The target is YeeF, from Bacillota: MTEGGGVIKGREYSQHAMERMAPNTPQVRAELSRRAEKTAEQLGYKQGTQKYYEFCKKYVDPRNIPPSVIEDAIASTKPVAGKIVGTFVHETADVKVIVNANGKIVTVIPK

The starting nanobody, numbered sequentially along its chain, is: QVQLQESGGGLVQPGGSLRLSCAASGTIDSLLFMGWYRQAPGKERELVASIDDDGSTNYAESVEGRFTISRDNVKNTLYLQMNSLKPEDTAMYYCRDVLSESWGQGTQVTVSS

Predicted starting complex, target first:
Amino acid sequence: MTEGGGVIKGREYSQHAMERMAPNTPQVRAELSRRAEKTAEQLGYKQGTQKYYEFCKKYVDPRNIPPSVIEDAIASTKPVAGKIVGTFVHETADVKVIVNANGKIVTVIPK
Amino acid sequence: QVQLQESGGGLVQPGGSLRLSCAASGTIDSLLFMGWYRQAPGKERELVASIDDDGSTNYAESVEGRFTISRDNVKNTLYLQMNSLKPEDTAMYYCRDVLSESWGQGTQVTVSS
Repeated sequence: MTEGGGVIKGREYSQHAMERMAPNTPQVRAELSRRAEKTAEQLGYKQGTQKYYEFCKKYVDPRNIPPSVIEDAIASTKPVAGKIVGTFVHETADVKVIVNANGKIVTVIPK
Repeated sequence: QVQLQESGGGLVQPGGSLRLSCAASGTIDSLLFMGWYRQAPGKERELVASIDDDGSTNYAESVEGRFTISRDNVKNTLYLQMNSLKPEDTAMYYCRDVLSESWGQGTQVTVSS
């Protein structure tokens, strides 16, 4: 599984988006757990707290999401402004896809 | 390679406010998780505030309710609004990009009467 994200059919994907697209295998989950715990600690989440648990649960979530589902969400919806200035949300019944102003997939949140 | 440059520090009286900025440049594909940290003389660098890729924030207890972190992804700039400043907030403040493990050079905040 590639750190730093990637490019699929000319669209850039963040590392986090690609992590959620990954297959749900023990090997993928172990690696994602390691990454999420390191990041949570660096962001100041305290081990044993609800915030720490919720952060790790959010980011250890490989869902085997095909790129076509993500592209369909973008194509079939009008974006709304995201929480972070310059981000936009495309939401369907299946996924919420967050993009930046350049069209890069920042994150994918399955429903 | 990410380059980070802090600005906006200075000398302020107790109860005052400052807004710190952190401009990011270079290879910025990794700017998903960012934070502000501070280091007072003789102390270790500590987290002040952080923001994740969906905009969720986390604050040190000592600053919660007084400081606000935000990010402008169009300008690739991280902000820290610091209100109700206290002498114990005096420190060098650093911006960090977590995934690239990059730090800025820091900006000094001094709260003194």

Nothing here has been made or tested: every structure and binding effect is a prediction.

What's the verdict on V to Y at position 98 with E to T at position 101? Unfavorable: weaker predicted binding. In the nanobody's CDR3 loop, V98 rests against target Q42 and L43, and E101 forms a salt bridge with target K38. Threonine gives up that charge and tyrosine may crowd the site, but the mutant cannot be placed reliably.

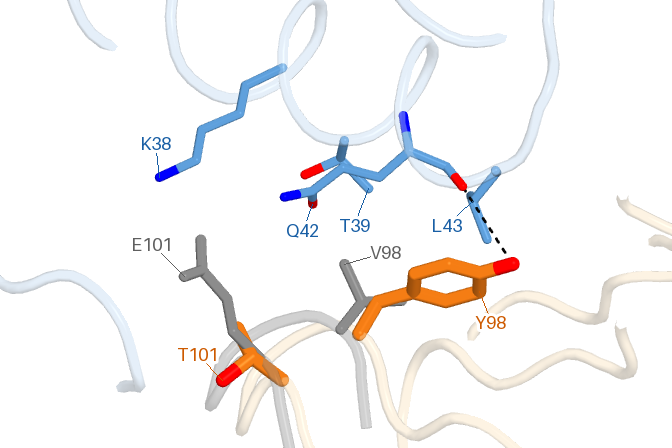
V to Y at 98 and E to T at 101 near target K38, Q42 and L43, with old side chains gray, new ones orange and target residues blue. Throughout, dashed lines are the polar contacts of just the one model drawn; the text follows the consensus of the predictions, so the two can differ.

Can I to L at position 51 with V to Y at position 98 be regarded as beneficial? No, the pair is predicted to be detrimental. Binder I51, in CDR2, has no lasting target contact to lose. The placement is again uncertain, casting suspicion on the shared tyrosine.

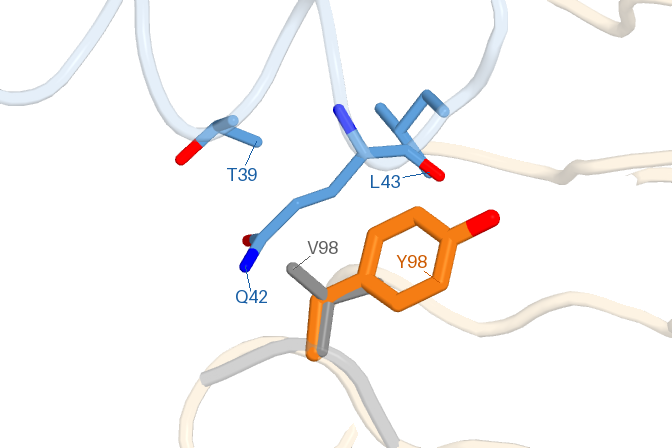
V to Y at 98, overlaid on the parent's pose, near target T39, Q42 and L43.

How would you characterise D to W at position 52 with S to W at position 56? Neutral: predicted binding is about the same, so the parent sequence stays. Binder D52 pairs with target K58, which binder S56 only grazes. Both tryptophans lie against target F55 and K58, perhaps repaying the lost salt bridge with buried surface.

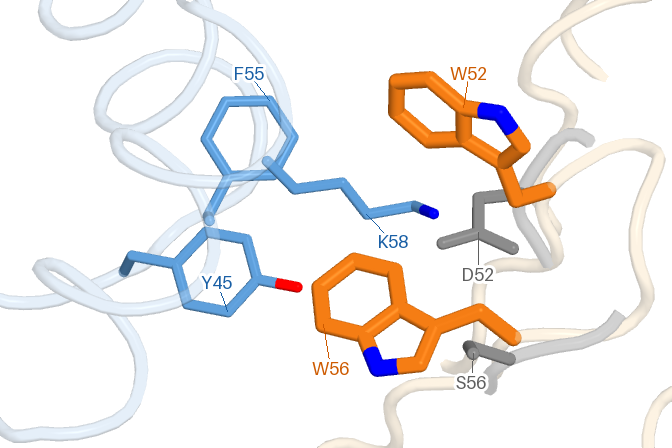
Tryptophans at 52 and 56 near target Y45, F55 and K58, with the old binder overlaid on the new pose.

What follows from D to E at position 52 with S to G at position 56? Stronger predicted engagement, and this mutant becomes the parent sequence. Binder E52 keeps the salt bridge to target K58 and, being longer, also hydrogen-bonds to target Y45 and leans on Y45 and F55. Binder G56 makes no consistent contact.

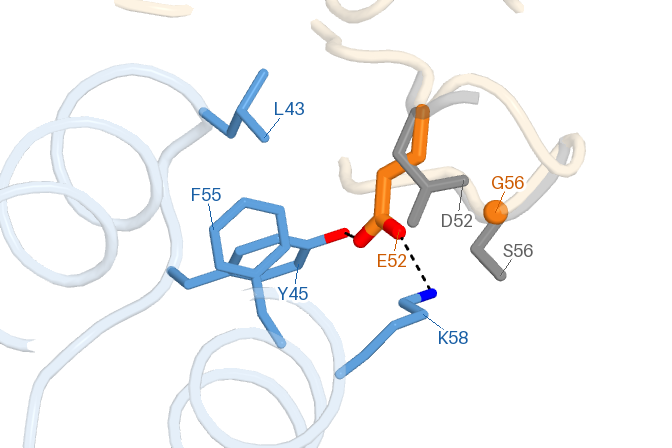
D to E at 52 and S to G at 56 near target Y45, F55 and K58, with the old binder overlaid on the new pose.

True or false: S to M at position 50 with V to Y at position 98 weakens binding? True, predicted binding is far weaker, with no dependable placement. Binder S50 hydrogen-bonds to the backbone of target L43, which methionine's side chain cannot do. Tyrosine at 98 is also a suspect again.

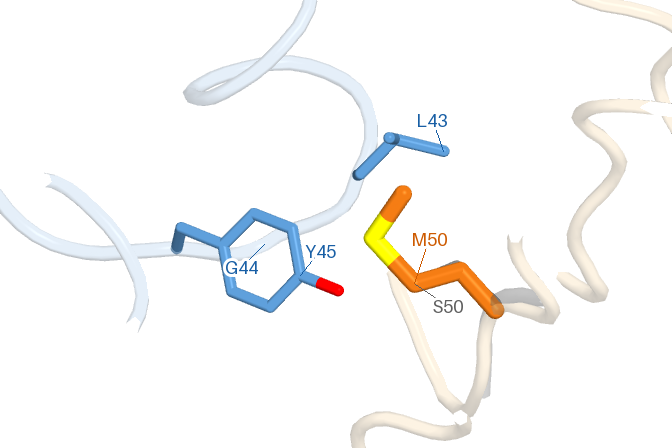
S to M at 50, overlaid on the parent's pose, near target L43, G44 and Y45.

What do E to D at position 52 and S to N at position 100 do to the interaction? They are predicted to loosen it, leaving the pose uncertain. Aspartate may fall short of target Y45 and F55, yet it served in the starting design, and binder S100 has no regular contact. The contacts therefore explain this only partly.

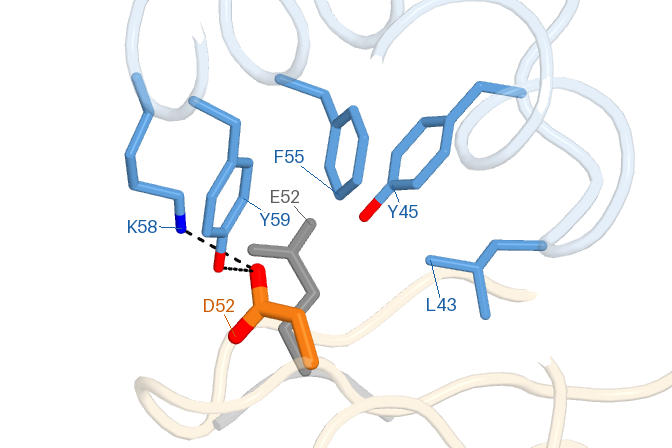
E to D at 52 near target Y45, F55 and K58.

What's the verdict on L to E at position 32, I to P at position 51 and N to F at position 58? Unfavorable: much weaker predicted binding, without a trustworthy pose. Binder L32, in CDR1, sits against target H16, and binder N58 hydrogen-bonds to the backbone of target L43 and G44. The new charge, the lost hydrogen bonding or a proline-distorted strand could each be responsible.

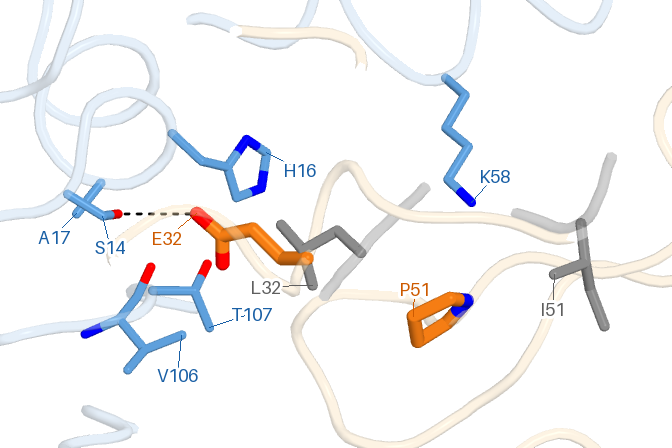
L to E at 32 and I to P at 51, with target S14, H16 and K58.

Can S to E at position 30 with F to V at position 33 be regarded as beneficial? Yes, the predicted gain is large, and both changes carry forward. Binder S30 has no stable contact, whereas E30 forms a salt bridge with target K104, hydrogen-bonds to the Q15 backbone and touches S14. Binder V33 keeps the old ring's contact with target L43 and F55 but lets go of T39 and Y59; binder L99 and L32, respectively, take those up. The new charge pair plausibly helps, though neither change is tried alone.

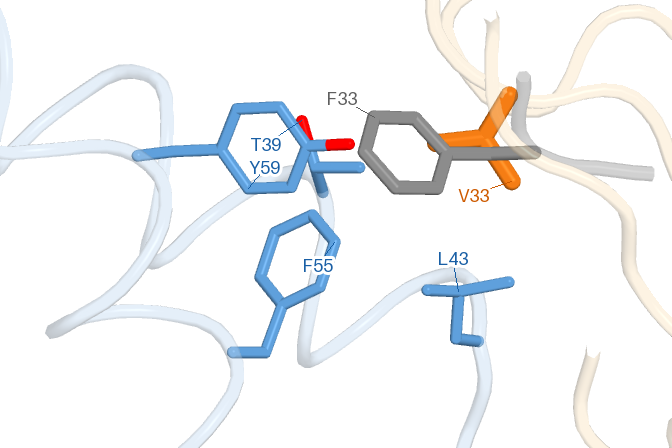
F to V at 33 near target T39, L43, F55 and Y59.

How would you characterise D to S at position 54, R to K at position 96 and L to R at position 99? Unfavorable: predicted binding suffers. Binder R99 gains a salt bridge to target E19, and K96, like R96, only brushes target Q42. But binder position 54 trades its salt bridge with target K58 for a hydrogen bond, the pose shifts, and binder E30 loses target K104.

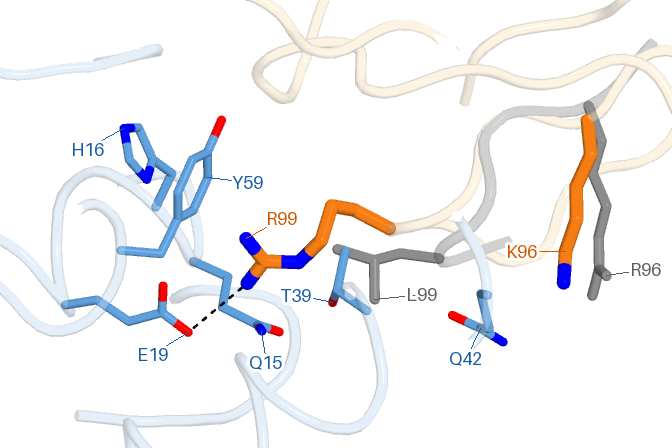
L to R at 99 and R to K at 96 near target E19, T39 and Q42, with the old binder overlaid on the new pose.

What follows from G to D at position 56, R to K at position 96 and L to R at position 99? Stronger predicted engagement, giving a new parent sequence. Binder R99 again reaches target E19, while binder D56 forms salt bridges with target K58 and K83 where glycine offered nothing. Since the previous mutant shares both CDR3 changes, the difference seems to lie in adding CDR2 negative charge rather than removing it.

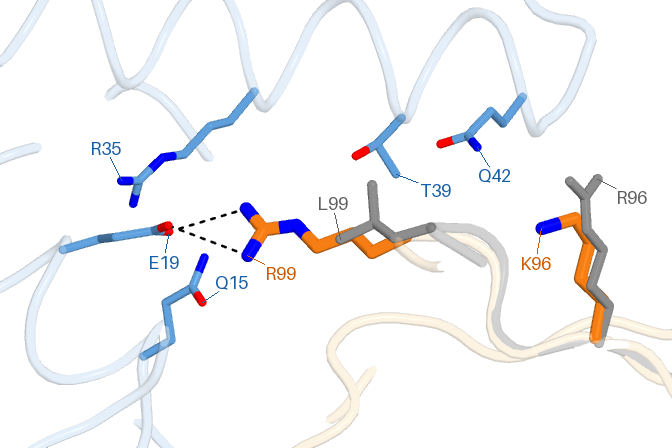
L to R at 99 and R to K at 96 near target E19, T39 and Q42.

True or false: D to H at position 53 with N to K at position 58 weakens binding? True, according to the prediction. Binder H53 preserves the aspartate's hydrogen bond to target H16 and adds contact with Y59. However, the binder's new lysine loses the asparagine's hydrogen bonds to target Y45 and K51, and K51 may repel it.

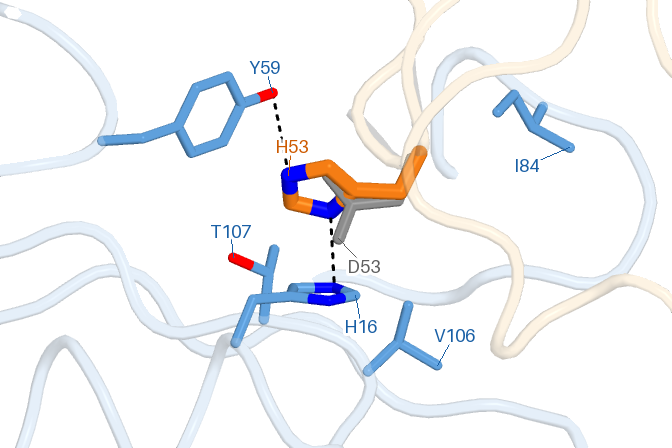
D to H at 53 near target H16, Y59 and T107.

What do V to A at position 33 and S to N at position 100 do to the interaction? They loosen it in the model. Both binder positions touch the target only lightly beforehand, and less afterwards. The cost may be indirect: binder E30 loses its hydrogen bond to the target Q15 backbone, and binder E52 parts from target Y59.

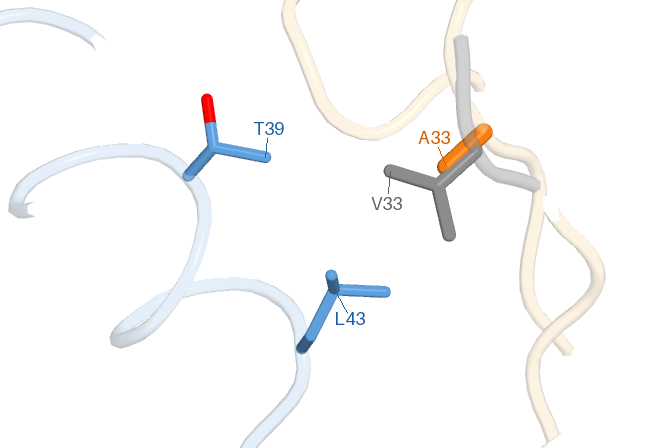
V to A at 33 near target T39 and L43.

What's the verdict on N to D at position 58 with V to N at position 98? Favorable: stronger predicted binding, and the parent sequence adopts both. Binder D58 turns a hydrogen bond with target K51 into a salt bridge, consistent with lysine's poorer showing here. Binder N98 rests against target T39 and L43 instead of Q42 and L43, suggesting that compactness matters more here than hydrophobicity.

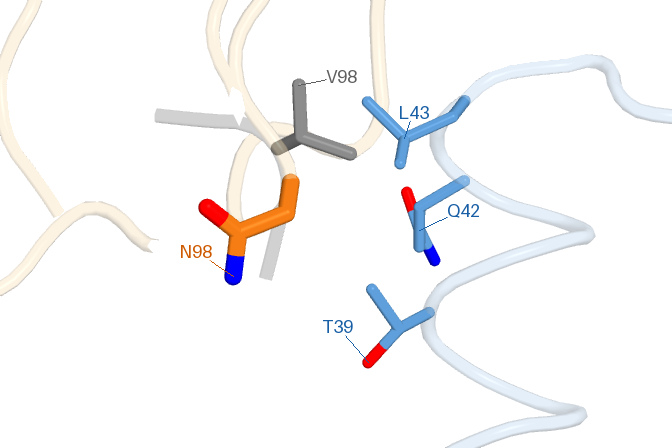
V to N at 98 near target T39, Q42 and L43.

Can D to N at position 53 with D to L at position 54 be regarded as beneficial? No, the predicted loss is large. Binder N53 lacks the hydrogen bond to target H16. Binder L54 nestles against target I98, T107 and I109 but forfeits the salt bridge to K58, and hydrophobic contact apparently cannot compensate.

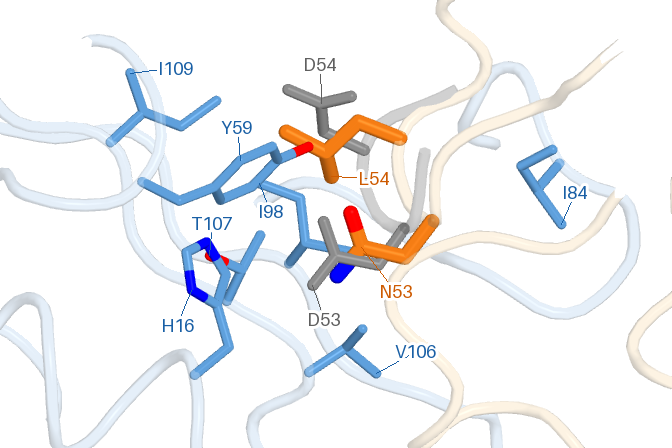
D to N at 53 and D to L at 54 near target H16, I98, T107 and I109.

How would you characterise D to H at position 53, D to A at position 54 and R to P at position 99? Unfavorable: predicted binding suffers greatly. Binder H53 touches target H16 without hydrogen bonding, and binder A54 cannot pair with target K58. Binder position 99 makes only glancing contact before and after, so the missing aspartates are the likelier cause.

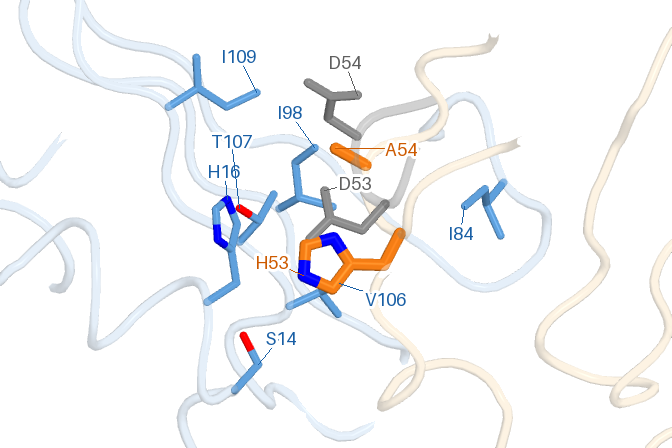
D to H at 53 and D to A at 54 near target H16, T107 and I109.

What follows from V to S at position 33 with I to L at position 51? Much weaker predicted engagement, and no reliable placement. Serine removes the binder's hydrophobic contact from V33 to target L43. Binder I51 only skims target I84, so its role may be to support CDR2.

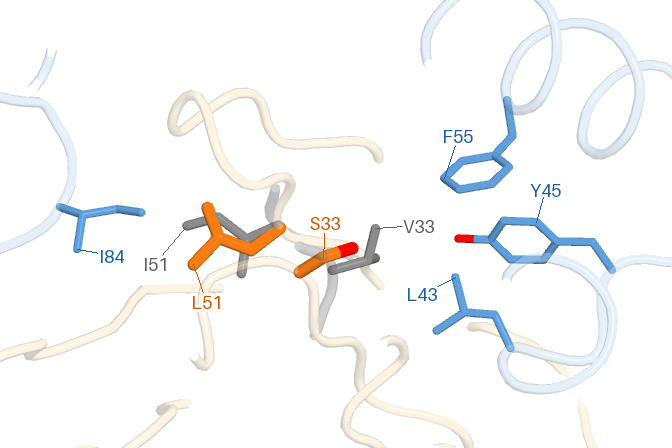
V to S at 33 and I to L at 51, overlaid on the parent's pose, near target L43 and I84.

The best design, predicted to bind far better than the start through a confidently modelled interface, is: QVQLQESGGGLVQPGGSLRLSCAASGTIDELLVMGWYRQAPGKERELVASIEDDGDTDYAESVEGRFTISRDNVKNTLYLQMNSLKPEDTAMYYCKDNRSESWGQGTQVTVSS

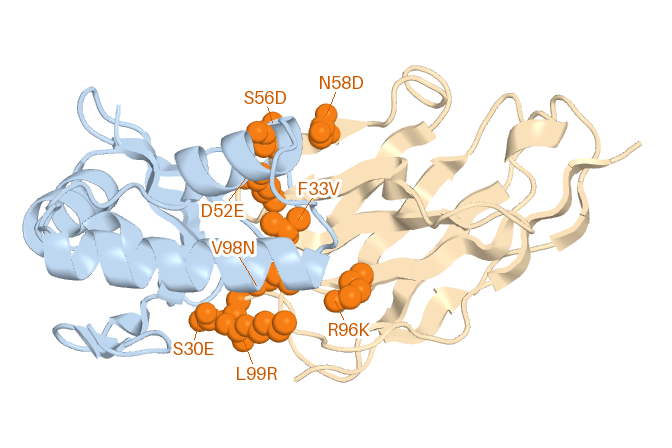
The final complex, with the target pale blue, the binder pale orange and side chains differing from the start as orange spheres.

Above all, the predictions favor acidic side chains facing YeeF's lysines: binder E30 for K104, binder E52, D54 and D56 for K58, and binder D58 for K51. Binder D53 adds a hydrogen bond to target H16.

They also favor modest side chains for packing: binder L32 against target H16, F55 and Y59, and binder V33 and N98 against target L43. The unchanged framework residues 71 to 73 hold target I84 and V85, partly through backbone hydrogen bonds.

They disfavor removing the aspartates at binder positions 53 and 54, lysine at 58, tyrosine at 98, anything smaller than valine at 33, and replacing I51. Each of these appears only alongside other changes, so the individual cautions remain inferences.